Minibinder variants against CpxR

A phenylalanine sits on a loop of the DNA-binding transcriptional regulator CpxR from Syntrophoarchaeum, within a site that mixes nonpolar side chains with acidic ones. The designs here are variants of a 63-residue minibinder that lays two helices across this site. All structures, and every gain or loss in binding, come from computation and have not been checked by experiment.

Target sequence: MAVDDDPRIREVLEMLFKMEGIDIAVASGGEEAIKIIEKEGENIDLLLLDIMMPRMNGWGVVKALKEKGLTDKLLITMLTAKGDPGDEAAGLDEYVFDYITKPFDPDELVVRVKDFLEIMDAAK

Starting binder: PITDAQQVELVRLIRVVRKRIRRMLRELEGLVGGREMRRLTVAGLQYALAVVRARAAELERAN

At the start, I14 and R18 on binder helix 1 rest against that phenylalanine, target F97. Along the same helix, R12, R15, R18, K19 and R22 form salt bridges with target aspartates. Binder helix 2 sets L45, L49 and V52 along the target's last helix, from D115 to A123. Each design is compared with the template, the best design so far, which is initially the starting binder.

R22→T, on binder helix 1, is predicted to bind worse. The arginine forms a salt bridge with target D98 and lies against Y99, and threonine is probably too short to replace it. The variant cannot be placed on the target with confidence, so its contacts are unknown. The template keeps R22.

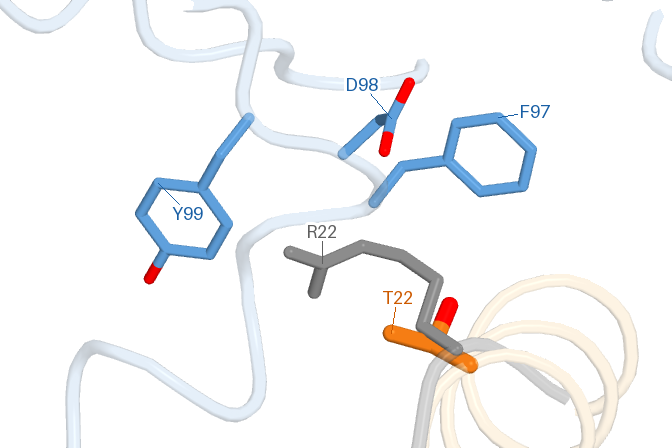
R22→T near target F97, D98 and Y99, with the old side chain in gray, the new one in orange and target residues in blue. In every panel, a dashed line is a polar contact in that particular model; the text follows the consensus of the predictions, so the two can differ.

With V11→D, also on helix 1, the modelled interaction gets much weaker. The valine sits against target D72 and M120, whereas the aspartate variant has no reliable bound arrangement. A carboxylate here would face another acid and a nonpolar methionine, so repulsion and the cost of shedding water are both plausible causes. The mutation is dropped.

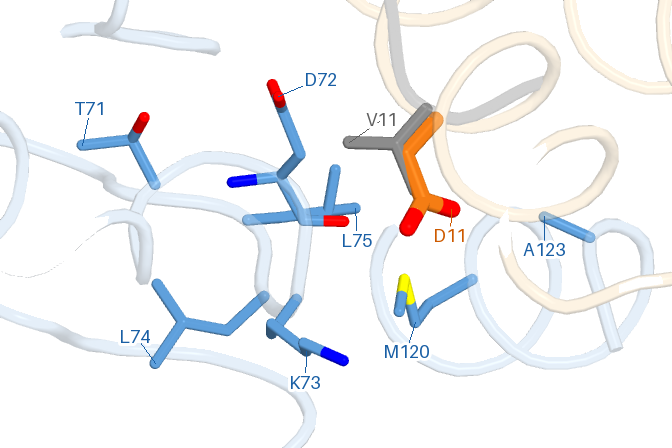
V11→D, laid onto the earlier design's pose, with target residues including D72, L75 and M120.

A56→R, on binder helix 2, ranks higher. Alanine only grazes target A122, while arginine hydrogen bonds to the backbone of A122 and K124. Carbonyl oxygens at the end of a helix lack their usual partners, which likely makes a long, positive hydrogen bond donor a good match. Binder Q7 also takes over from I2 in contacting target K124. This design becomes the template.

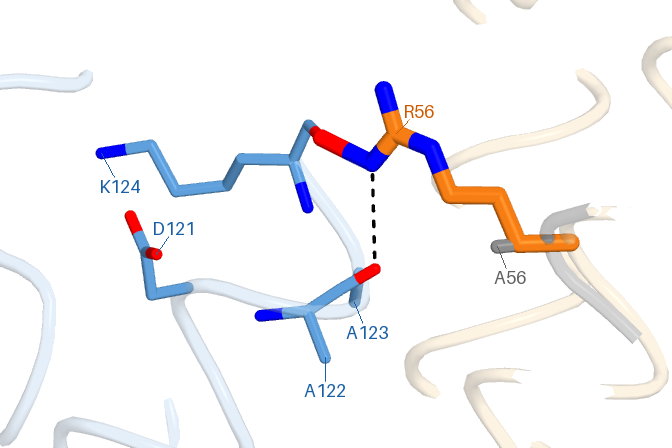
A56→R beside target D121, A122, A123 and K124.

Predicted affinity rises sharply with V42→H on helix 2. The valine has no lasting contact with the target, but histidine makes a hydrogen bond to target D115. Other contacts appear with it: binder R38 meets target E108, and binder L45 adds target F97 and I119. A polar side chain that reaches the aspartate may help seat this whole stretch of helix. H42 joins R56 in the template.

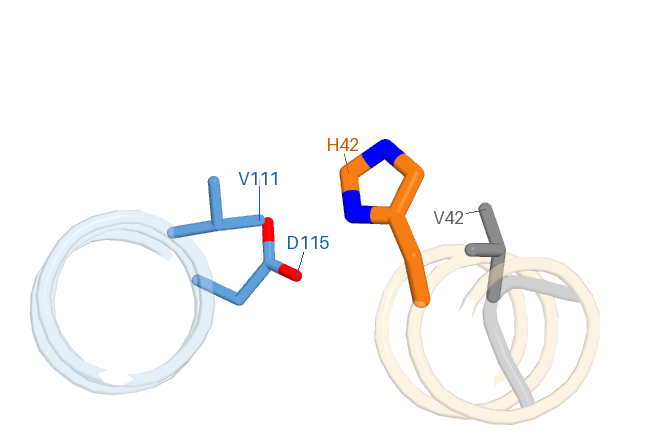
V42→H with target V111 and D115.

V52→K, on helix 2, is expected to hurt badly. Valine lies against target A122 and A123, and with lysine the binder's placement becomes uncertain. The alanine methyl groups offer nothing to offset a charge, so a compact nonpolar residue probably suits them better. V52 stays.

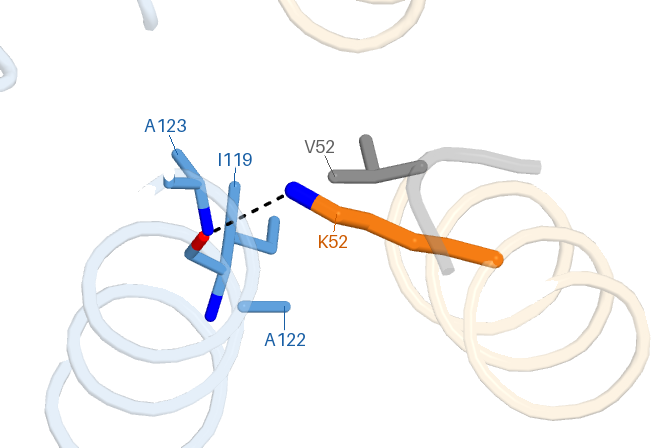
V52→K facing target I119, A122 and A123.

The modelled interaction gets stronger with R18→M on helix 1. Arginine contacts target F97 and forms a salt bridge with D98, but it also brings its positive charge close to target R112. Methionine rests on both F97 and D98 without carrying a charge. Binder R22 now leans on target D98 too, and binder I14 regains its contact with target L75. Relief from repulsion may outweigh the lost salt bridge. M18 is carried forward with H42 and R56.

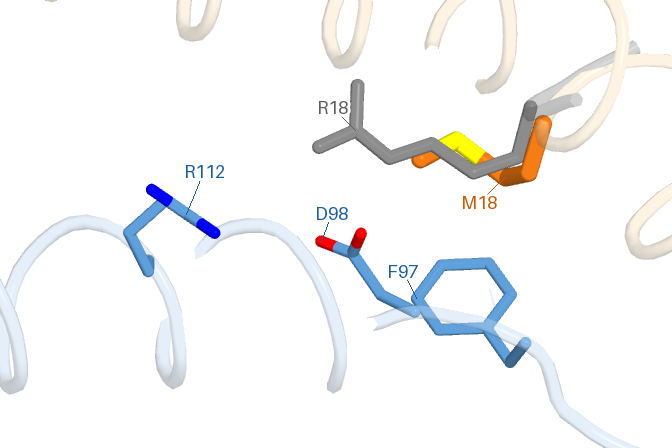
R18→M among target F97, D98 and R112.

V52→I leaves predicted affinity about where it was. Isoleucine covers target A122 and A123 just as valine does, and elsewhere binder M18 loses touch with target D98. Taken with the lysine result, this suggests that position 52 accepts a little more bulk if the side chain stays nonpolar. The template is unchanged.

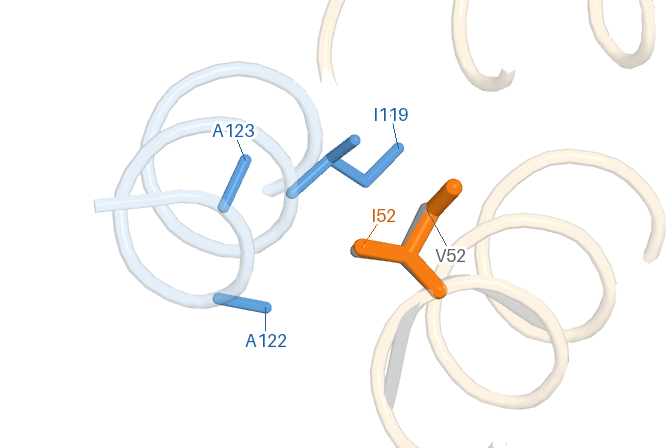
V52→I next to target I119, A122 and A123.

V11→R ranks far lower. Arginine keeps the contact with target M120 and replaces valine's packing against D72 with a hydrogen bond to that residue's backbone. These contacts alone do not explain so large a drop. One possibility is that the spot is too confined and nonpolar for a charged group of either sign. The template retains valine.

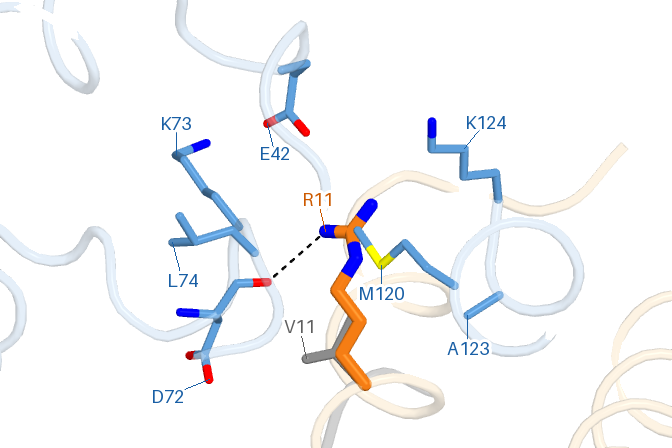
V11→R with surrounding target residues, including D72, K73, M120 and A123.

V11→A is predicted to bind much worse. Alanine still touches target D72 but no longer reaches M120. Binder R12 also stops packing against target D72, and binder I14 comes off target L75. With aspartate, arginine and alanine all faring poorly, position 11 seems to need a nonpolar side chain large enough to span the gap between D72 and M120. V11 is kept.

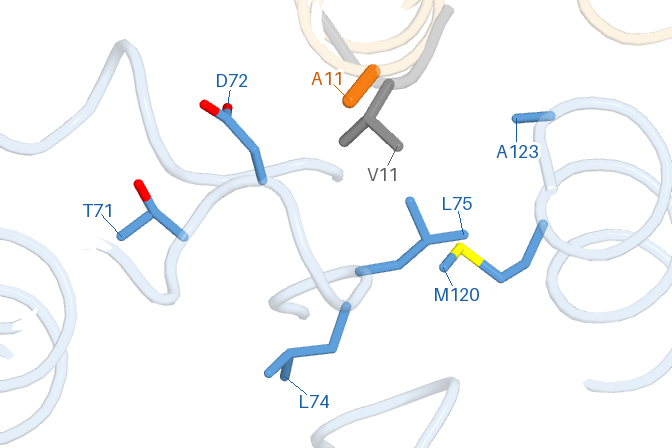
V11→A with nearby target residues, including D72, L75 and M120.

With R15→A on helix 1, predicted affinity falls steeply. In the template this arginine hydrogen bonds to the backbone of target T71 and E94, forms a salt bridge with D72, and lies along Y95 and V96. Alanine manages only a faint contact with E94, and binder M18 loses target D98. The arginine appears to tie together two separate stretches of the target, which a methyl group cannot do. It stays in the template.

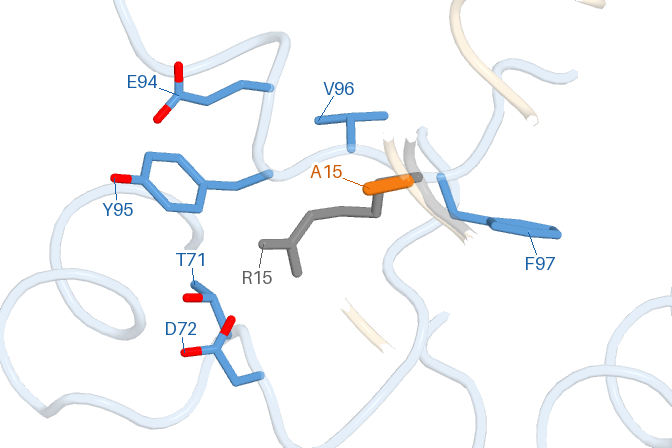
R15→A with target T71, D72 and E94 through F97.

A48→T, on helix 2, ranks level with the template. Threonine turns alanine's glancing contact with target I119 into proper packing. Farther away, binder I2 meets target K124, while binder D4 forms a salt bridge with target K73 and binder Q7 rests against that lysine. In exchange, binder R12 loses its packing against target D72, and binder R15 loses its salt bridge to D72 and its hydrogen bond to the E94 backbone. The gains and losses may cancel, and A48 remains.

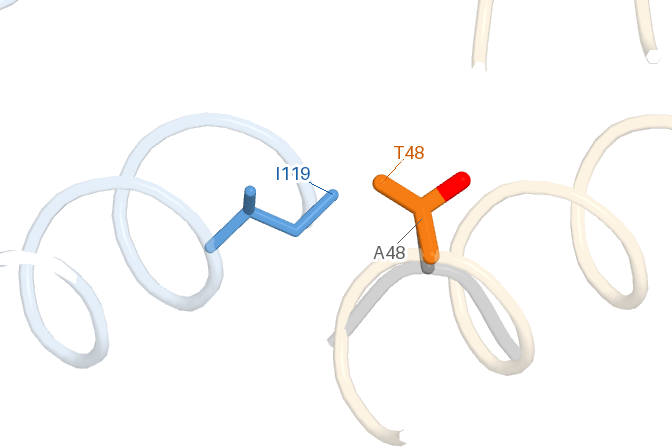
A48→T beside target I119.

R22→K makes no clear difference to predicted binding. In the current template, R22 pairs with target D93, hydrogen bonds to the F97 backbone, and lies against D98 and Y99. Lysine keeps the D98 contact and moves the salt bridge there, which puts its charge near target R112. Binder K19 picks up target E94 and hydrogen bonds to the backbone of D93 and V96, while binder Q46 loses a hydrogen bond to target D115. Either long, positive side chain seems able to serve this acidic patch. The template keeps arginine.

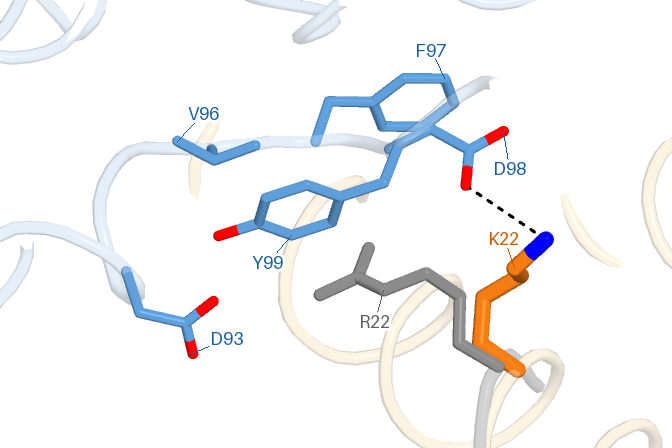
R22→K with target D93 and V96 through Y99.

The modelled interaction holds steady with M18→Q. Glutamine stays on target F97 and hydrogen bonds to D98, where methionine simply packs. Binder R15 and L45 gain contact with target F97, and binder R22 gains a salt bridge to D98, yet the additions do not lift the ranking. Both side chains are neutral and of similar length, which fits the idea that arginine's drawback here is its charge. M18 is retained.

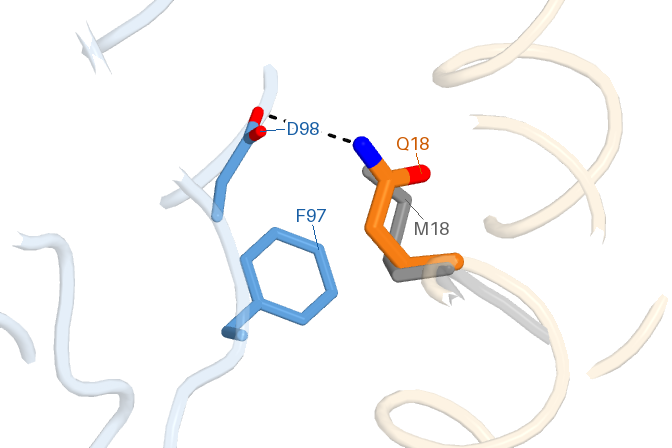
M18→Q against target F97 and D98.

L10→W, on helix 1, is expected to hurt a great deal. Leucine rests on target A123, and the tryptophan variant gives no dependable model of the complex. The large, rigid indole ring may not fit so close to the target helix, though there are no new contacts to test that reading. Leucine stays.

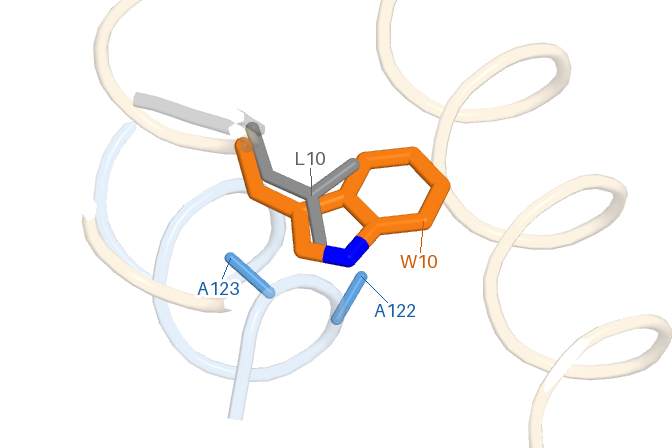
L10→W near target A122 and A123.

R56→I makes the modelled interaction far weaker. The hydrogen bonds to the backbone of target A122 and K124 disappear, and isoleucine only brushes I119, A122 and A123. Binder Q7, T41 and L45 also lose their contacts with target K124, R112 and I119, respectively. A hydrocarbon side chain cannot donate hydrogen bonds to the end of the helix, which probably accounts for much of the loss. The mutation is not kept.

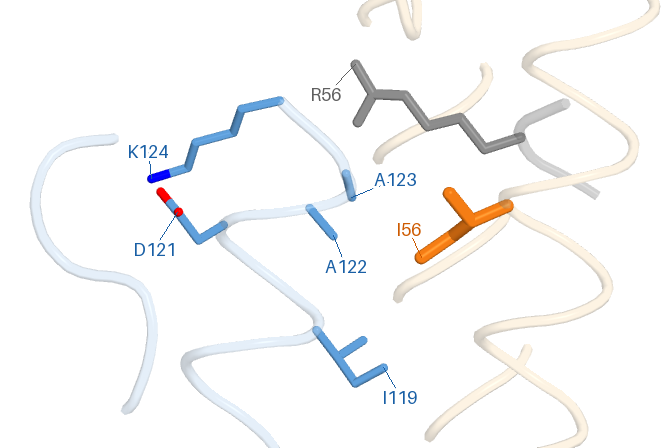
R56→I with target I119 and D121 through K124.

The design carrying R56→D ranks far below the template. Aspartate makes only marginal contact with target A122 and K124, without arginine's backbone hydrogen bonds. Binder I2 replaces Q7 against target K124, and binder I14 loses target L75. Polarity alone is apparently not enough here: a carboxylate is an acceptor, like the carbonyls it faces, and its charge is poorly suited to the C-terminal end of a helix. R56 remains.

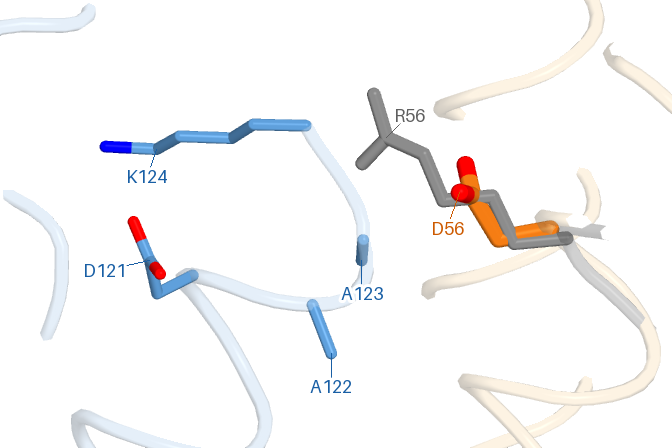
R56→D alongside target D121, A122, A123 and K124.

R38→K, on helix 2, is predicted to bind about as well as the template. Lysine lies against target E108 and forms a salt bridge with it, just as arginine does. A positive charge on a long, flexible side chain seems sufficient to preserve this contact. The template keeps R38.

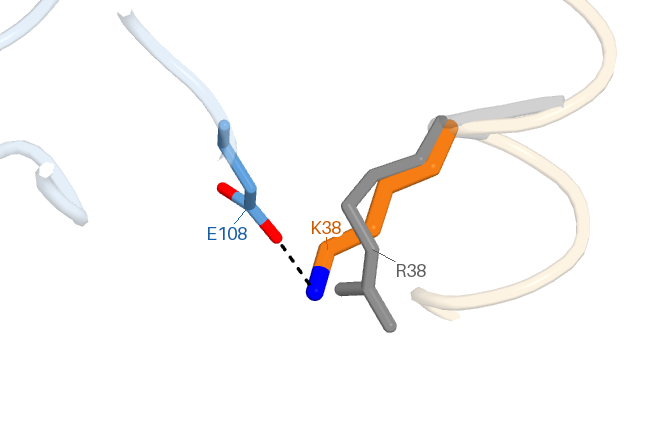
R38→K opposite target E108.

Predicted affinity falls a long way with R22→I. Arginine engages target D93, the F97 backbone, D98 and Y99, whereas the isoleucine variant has no trustworthy position on the target. Isoleucine and threonine are both uncharged and branched close to the backbone, and both rank below their templates while lysine holds level. That pattern points to a need for reach and positive charge, although it does not separate the two. The mutation is discarded.

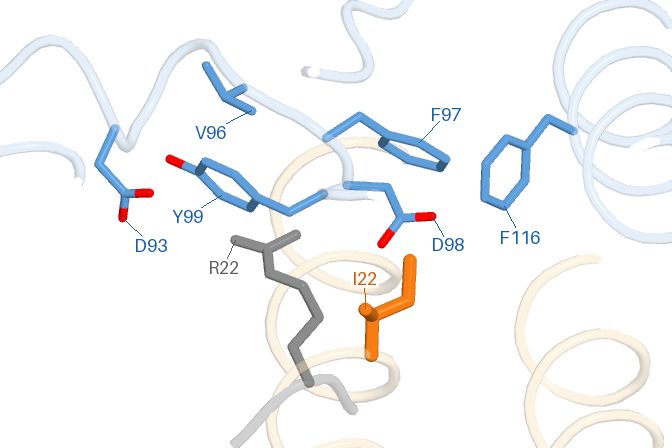
R22→I with target residues including D93, F97, D98 and Y99.

The best design overall carries R18→M, V42→H and A56→R. It ranks far higher than the starting binder, and its interface is predicted with confidence.

Final binder: PITDAQQVELVRLIRVVMKRIRRMLRELEGLVGGREMRRLTHAGLQYALAVVRARRAELERAN

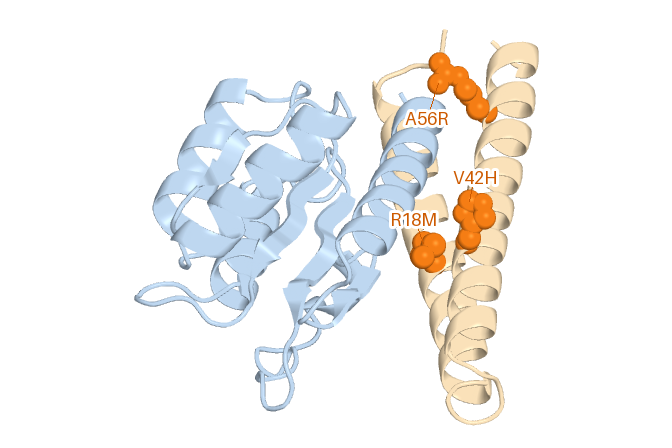
The whole final complex, with the target in pale blue, the binder in pale orange and the side chains that differ from the start as orange spheres.

Against this target, the predictions favor closely fitted nonpolar side chains bordered by long, positive ones. On binder helix 1, they favor valine at position 11 between target D72 and M120, and leucine over tryptophan at position 10. Arginine suits position 15, where it reaches both an aspartate and the target backbone, and arginine or lysine suits position 22 near target D93 and D98. Position 18 does better with neutral methionine or glutamine, which can cover target F97 without placing a like charge beside R112.

On binder helix 2, the predictions favor histidine at position 42 to hydrogen bond with target D115, valine or isoleucine at 52 against the target's paired alanines, and arginine at 56 for the backbone at the end of the target helix. Arginine and lysine serve equally at 38. Binder I14, L45 and L49 supply further nonpolar packing in the model, though no mutation tests them. The predictions weigh against a charge or a smaller side chain at 11, a bulky ring at 10, truncation at 15, short branched residues at 22, lysine at 52, and side chains at 56 that cannot donate a hydrogen bond.